The target is a bacterial carrier domain-containing protein, of which the sequence shown may be a single domain. The binder is a nanobody, and both chains are numbered sequentially, without an antibody numbering scheme.

Target sequence: MLNVEDIEKEVTSIVAEVTELDRDEIWKKRDANFFKELEIDSLLALEILALIEKKFKIQIPEEKLVDITSLTATIDMTKSVLAESGRLQEA

Starting nanobody: QVKLEESGGGSVQAGGSLRLSCAASGHISSSLAMGWFRQVPGKEREGVARIKLSDGSPWYADSVRDRFTISQDNAKNTVYLQMNSLKLEDTAIYYCTLYPPGIVDPGNPLIVWGQGTQVTVSS

Modelled complex:
Amino acid sequence: MLNVEDIEKEVTSIVAEVTELDRDEIWKKRDANFFKELEIDSLLALEILALIEKKFKIQIPEEKLVDITSLTATIDMTKSVLAESGRLQEA
Amino acid sequence: QVKLEESGGGSVQAGGSLRLSCAASGHISSSLAMGWFRQVPGKEREGVARIKLSDGSPWYADSVRDRFTISQDNAKNTVYLQMNSLKLEDTAIYYCTLYPPGIVDPGNPLIVWGQGTQVTVSS
């Protein structure tokens, strides 16, 4: 069981690590589009996906892969997958 | 870091065969597809074939159905495109790609592109 705050922290850390951006800076820009506003390319986006799957030991369904468009969208997608498998704590 | 390593391609007479290979290195999601887009000179890129890495489900463009076969190795990190009964109109640059399988638009930012390999079919 994982709580929302830990999921947010871990996903934010993954994105910051992959993009080599400061964690506070990437959190500040959490609603910005990865490709249009943050200049994150396809390689980095797919790397973020793979690290999320590894970190949380999940396989993200194909219909949700296109949701990796901002930090917030990526966090929400990750919470959705964990909730569907009964691994999300609290509300 | 994800990398796509392409091989194969070249020149062949119409009716001949070629085999393309593409290997992905690095850690990749098994929910992705690998496959080929091609670009005929003067035209936009178009999908040719793809295979879902998770279960090996193939898809083919109508123009290549029954002539091309896509497959993957046991480790699911290398895919092959067997191209049989090649026609003049198959002449193009073939790009290995890695992407979410529902994407059909080559402009989508989630598509990873290889460098491309030339396939030339002559009479």

The site spans the target's helical residues S42 to E47, A50, E53, E62, L65 and V66, together with loop residues including F35, Q59, I60 and I68. All structures and effects on binding are computed estimates, untested by experiment. Each candidate is made from the best design so far, called the reference, and is compared with it.

What is your verdict on L98->K with L110->I: a help, a hindrance, or neither for binding?

Prediction: A major hindrance. In the binder's CDR3, L98 rests on target L46, and L110 on target F35 and V66. The candidate has no reliable modeled position on the target. Putting a charge against L46 is a plausible cause, but isoleucine's different branching could also matter.

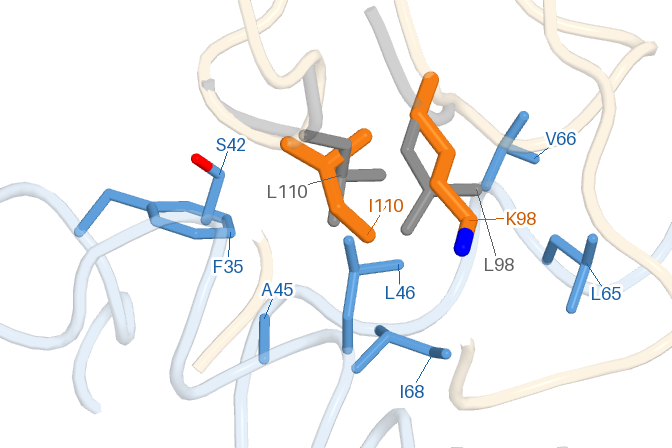
L98->K and L110->I near target F35, L46 and V66, with old side chains gray, new ones orange and target residues blue. Dashes in these pictures mark polar contacts in a single prediction; the text counts only contacts that most of the models share.

What does I103->M do to the strength of the complex?

Prediction: It weakens it. The binder's I103, in CDR3, lies against target V66, and with methionine the binding arrangement becomes uncertain. Both side chains are nonpolar, so the compact, branched shape of isoleucine may be what suits this spot.

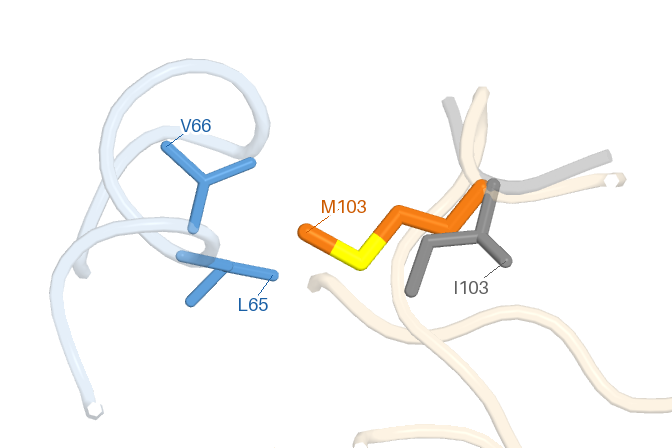
I103->M with target L65 and V66.

Would one expect the candidate with P100->N and P109->I to bind less well than the reference?

Prediction: Yes, much less well. These CDR3 prolines meet target L65 and F35, respectively, and no dependable complex emerges without them. Proline restricts the backbone as well as offering a nonpolar ring, so either loop shape or packing may suffer. The two swaps cannot be judged separately.

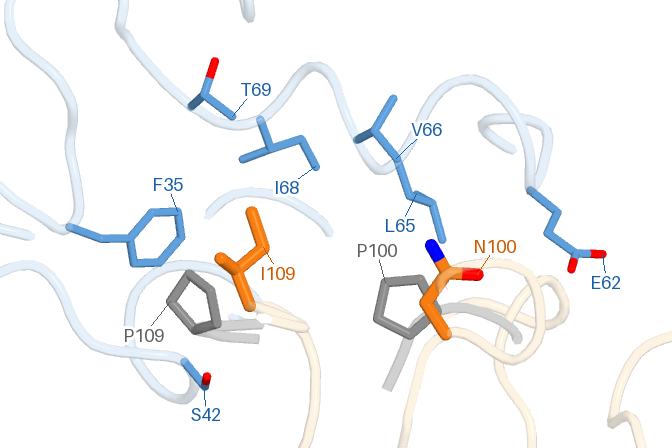
P100->N and P109->I near target F35, L65 and V66.

Which label fits P101->R with P109->E: beneficial, detrimental, or neutral?

Prediction: Strongly detrimental. In the reference, CDR3 residue P101 sits against target E62 and P109 against target F35. Arginine could in principle pair with E62, but the candidate is too uncertainly placed to show such a bond. Either proline replacement could be responsible.

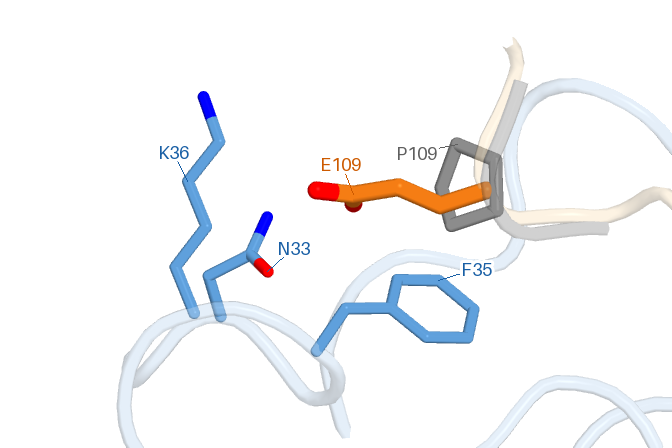
P109->E with target N33, F35 and K36.

Are L110->E and I111->L together a help, a hindrance, or neither?

Prediction: A serious hindrance. The binder's L110 covers target F35 and V66, while its CDR3 neighbor I111 makes a backbone hydrogen bond to target S42. The new contacts cannot be established. A carboxylate is a poor match for that oily patch, although the swap at 111 may contribute too.

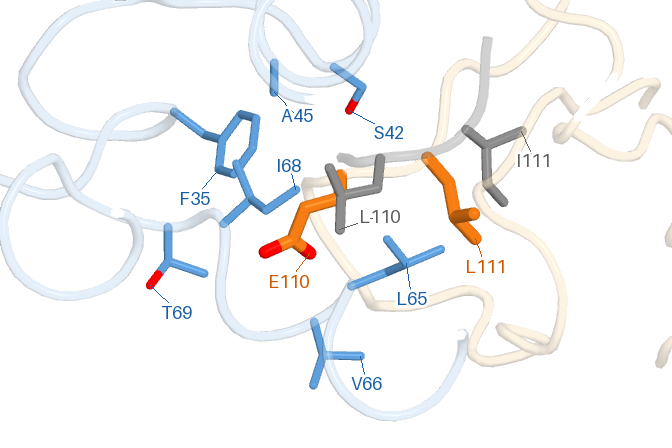
L110->E and I111->L near target F35, S42 and V66.

How does L32->G affect the strength of the complex?

Prediction: It weakens it greatly. The binder's L32, in CDR1, presses against target L46, and the glycine candidate finds no convincing fit. Removing the side chain probably leaves a gap in the hydrophobic packing and may loosen the loop.

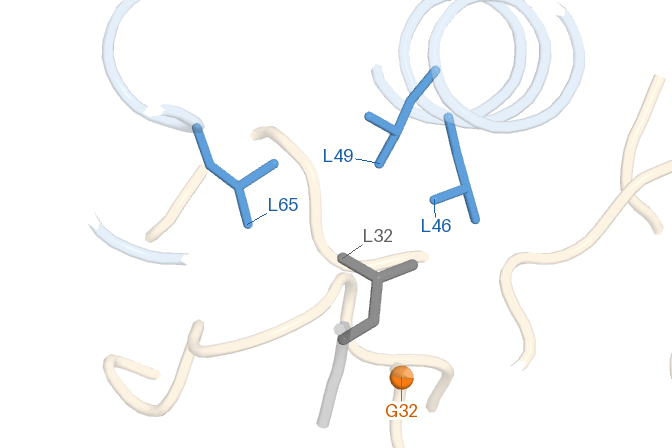
L32->G with target L46, L49 and L65.

Should weaker binding be anticipated from I111->H?

Prediction: Yes, weaker binding is expected, and the complex is no longer well defined. The hydrogen bond from this CDR3 residue to target S42 uses the backbone, which histidine also has, so the contact alone does not explain the loss. Isoleucine may help hold the loop in shape.

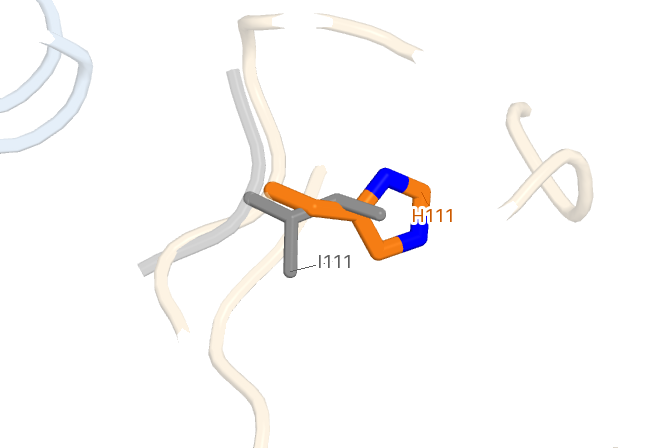
I111->H, with no target residue near enough to be drawn.

Would you label S54->R with P109->E beneficial, detrimental, or neutral?

Prediction: Beneficial. In the binder's CDR2, S54 only grazes target Q59, whereas the longer arginine lies against it and forms a hydrogen bond. The binder's S31 loses its own bond to Q59. In CDR3, E109 keeps the contact that proline made with target F35.

The new Q59 contact is a plausible source of the gain, though neither swap is tested alone. Since glutamate is acceptable at 109 here, suspicion for the earlier loss shifts toward P101->R. Both S54->R and P109->E enter the reference.

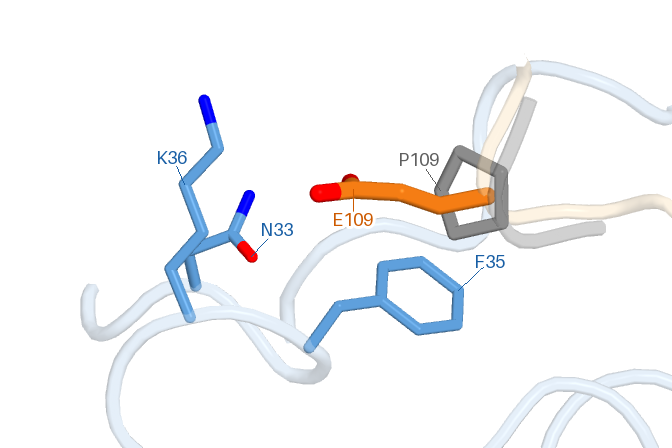
P109->E beside target N33, F35 and K36.

What is your verdict on S30->R with G107->S: help, hindrance, or neither?

Prediction: A help. In CDR1, S30 gives up a hydrogen bond to target Q59, and its replacement, arginine, just brushes target E53. Position 107, in CDR3, has no lasting target contact before or after. These contacts do not explain the gain, though added positive charge may suit the acidic target. Both swaps are carried forward.

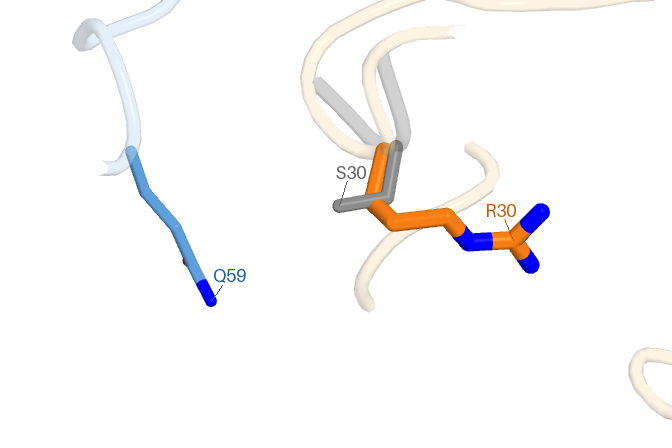
S30->R with target Q59.

What happens to the strength of the complex with V112->I?

Prediction: It falls sharply. The binder's V112, in CDR3, nestles against target S42, L43 and L46. Isoleucine adds just one carbon, yet the candidate cannot be placed with confidence. This suggests a snug site with little room to spare.

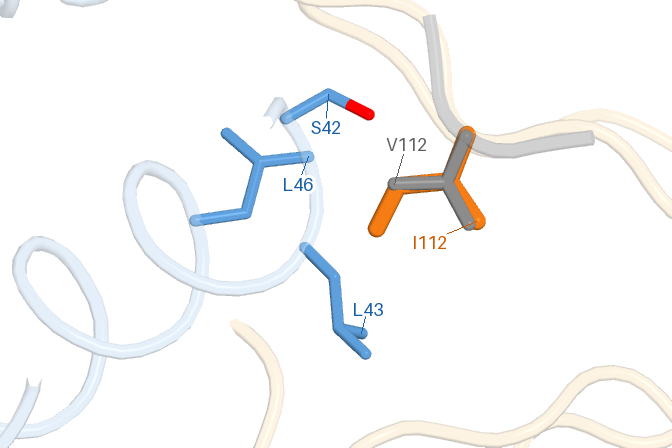
V112->I with target S42, L43 and L46.

Would one anticipate poorer binding with S29->G and I111->T?

Prediction: Yes, far poorer, with no trustworthy arrangement of the complex. The binder's S29, in CDR1, touches target L49 and hydrogen-bonds to target E53, and glycine has no hydroxyl to offer. Threonine makes CDR3 position 111, whose backbone bonds to target S42, smaller and more polar. Either change could account for the result.

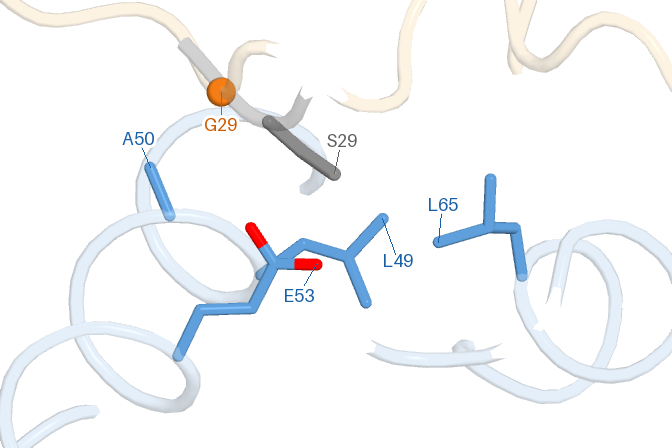
S29->G near target L49, A50 and E53.

Is the pair S31->H and E109->D beneficial, detrimental, or neutral?

Prediction: Highly detrimental. In CDR1, S31 hydrogen-bonds to the backbone of target I60 and touches target L65, while E109 in CDR3 leans on target F35. The candidate's contacts remain unresolved. Histidine may crowd the space serine occupies, and aspartate has less carbon chain to lay against F35.

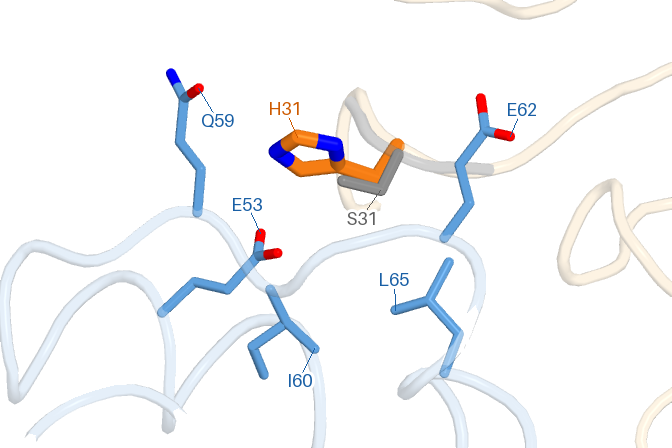
S31->H near target Q59, I60 and L65.

Does I28->F help binding, hinder it, or do neither?

Prediction: It helps. This CDR1 residue makes only glancing contact with target A50, whether isoleucine or phenylalanine. The differences appear nearby: the binder's L32 gains contact with target L65, while both S29 and L32 lose contact with target L49. The aromatic ring may therefore act indirectly, by reseating CDR1. I28->F joins the reference.

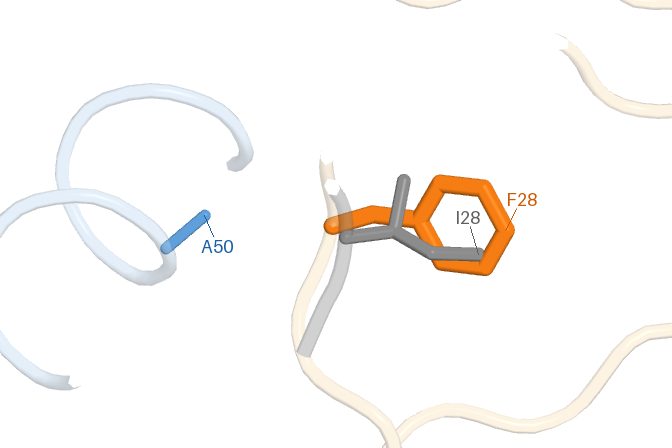
I28->F with target A50.

What does I111->Y do to the strength of the complex?

Prediction: It weakens it substantially. The backbone hydrogen bond from this CDR3 position to target S42 gives way to a faint touch. The binder's L32 also loses target L65, and its P100 and L110 lose target V66. Together with the histidine result, this suggests that isoleucine supports a loop shape on which other contacts depend.

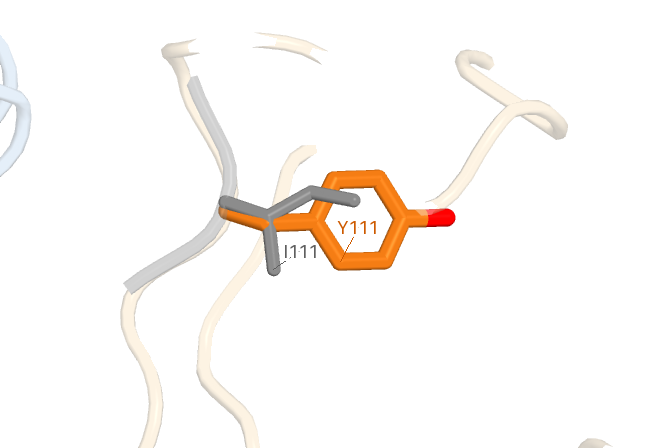
I111->Y, with no target residue within drawing range.

Is the candidate with S31->N and L98->A likely to bind less well than the reference?

Prediction: Yes, by a wide margin. In CDR1, N31 preserves the hydrogen bond to the target's I60 backbone but loses serine's contact with target L65. In CDR3, A98 scarcely reaches target L46, which leucine covered. The binder's Q1 also leaves target L43. Reduced packing seems the likely cost, though its division between the swaps is unknown.

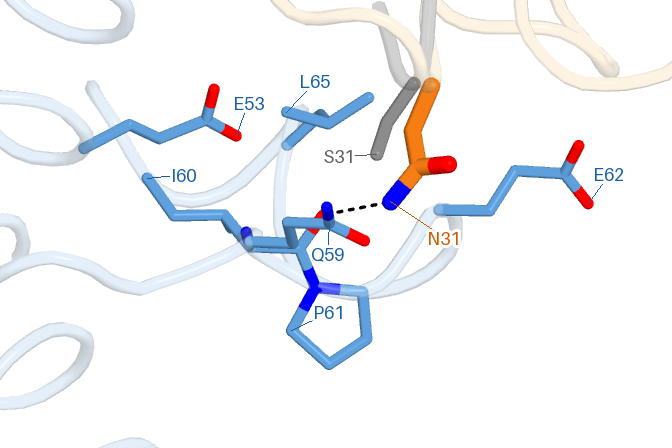
S31->N near target Q59, I60 and L65.

Which label suits S29->R with P100->Y: beneficial, detrimental, or neutral?

Prediction: Severely detrimental. The reference uses S29 in CDR1 to bond with target E53, and P100 in CDR3 to cover target L65 and V66. Both replacements are much larger and may not fit. No credible complex is obtained, so there is no evidence of a salt bridge from arginine to E53.

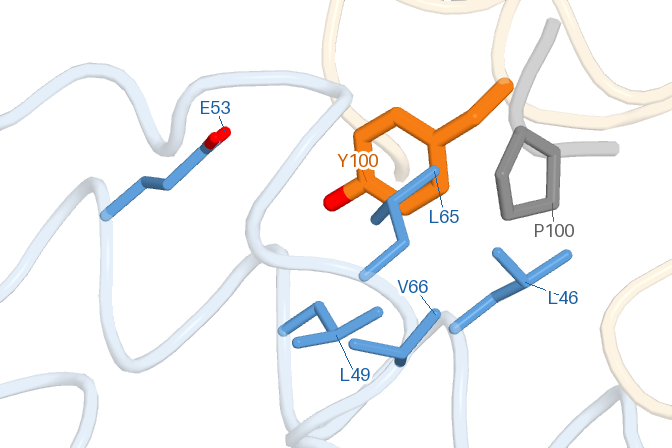
P100->Y near target L46, L65 and V66.

How would you judge S31->D with P101->G: a help, a hindrance, or neither?

Prediction: A large hindrance, leaving the binder's placement in doubt. Aspartate brings negative charge to the CDR1 position that meets the target's I60 backbone and L65, not far from acidic E53 and E62. Glycine removes the CDR3 ring that rests on E62 and frees the backbone. Either could be costly.

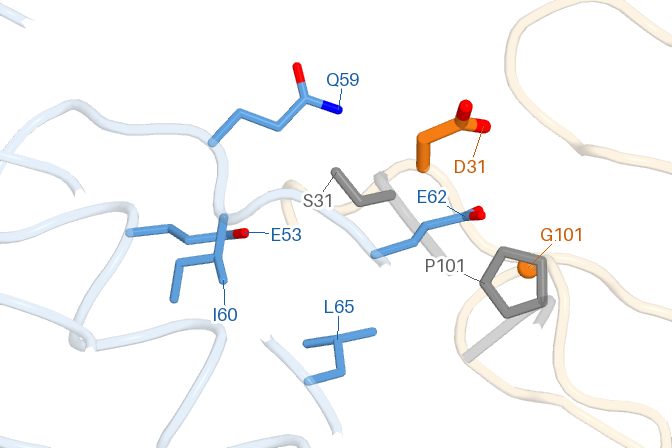
S31->D and P101->G near target E53, I60, E62 and L65.

How do L98->E and V112->W change the strength of the complex?

Prediction: They reduce it greatly, and no firm binding arrangement appears. Both original CDR3 residues contact target L46, with V112 also meeting S42 and L43. Glutamate puts a charge by a nonpolar surface, and tryptophan adds bulk where even isoleucine fares badly, so both are suspect.

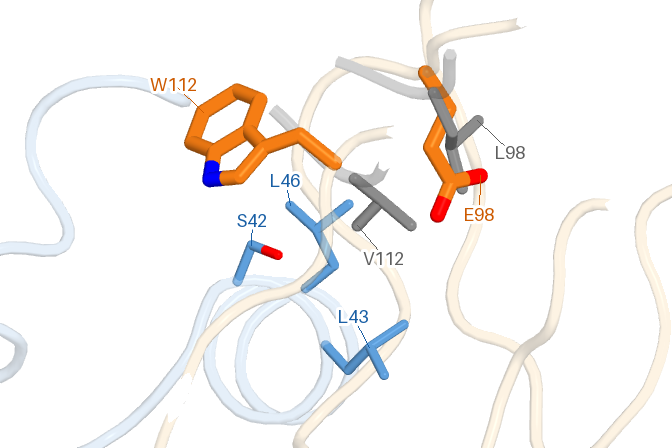
L98->E and V112->W, laid onto the earlier design's pose, with target S42, L43 and L46.

Would one expect L98->Q with L110->F to bind less well than the reference?

Prediction: Yes, considerably less well. In CDR3, F110 keeps leucine's contacts with target F35, V66 and I68 and adds T69, but Q98 retains little of the contact with target L46. The binder's H27 gains target E47 and L51, and its S29 regains L49. Meanwhile its Q1 and V2 lose target L43, and its L32 loses L65. The binder appears to shift, and the added contacts evidently do not compensate. Neither swap can be blamed alone.

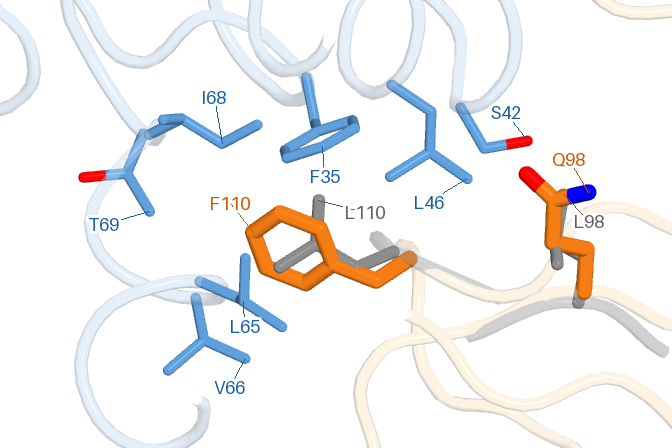
L98->Q and L110->F near target F35, L46, V66 and T69.

The best design overall carries I28->F, S30->R, S54->R, G107->S and P109->E. It is predicted to bind far better than the starting nanobody, and its interface is modeled with confidence.

Final nanobody: QVKLEESGGGSVQAGGSLRLSCAASGHFSRSLAMGWFRQVPGKEREGVARIKLRDGSPWYADSVRDRFTISQDNAKNTVYLQMNSLKLEDTAIYYCTLYPPGIVDPSNELIVWGQGTQVTVSS

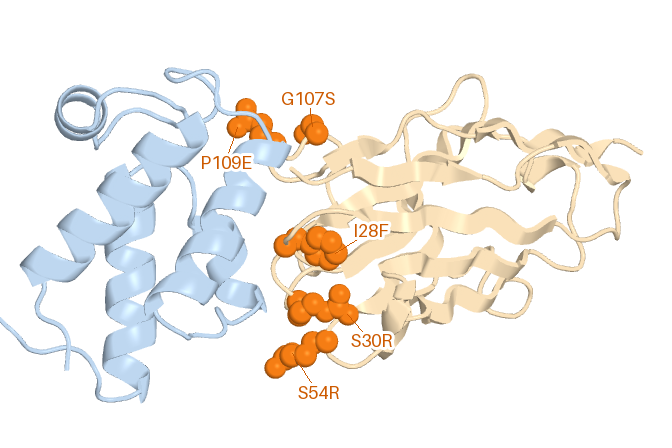
The final complex, with the target pale blue, the binder pale orange and side chains that differ from the start as orange spheres.

The predictions favor a binder that covers this target's hydrophobic surface with closely fitting nonpolar side chains. Target L43 and L46 are met by the binder's Q1, V2, L32, L98 and V112, and target F35, L65, V66 and I68 mainly by L32, P100, I103 and L110. Swaps tested alone support leucine at 32, isoleucine at 103 and valine at 112, as well as isoleucine at 111, whose backbone bonds to target S42. The case for L98, P100, P101 and L110 rests on paired swaps and is less certain.

Around that core, the models favor small serines at binder positions 29 and 31, bonding to target E53 and the I60 backbone, though these too are only changed in pairs. The binder's K52 forms a salt bridge with target E62, and R54 reaches Q59. The predicted gains come from peripheral positions: phenylalanine at 28, arginine at 54 together with glutamate at 109, and arginine at 30 together with serine at 107. The changes to avoid, according to these predictions, are charged or polar side chains against the hydrophobic core, removal of the side chains that cover L46, and extra bulk at 111 or 112.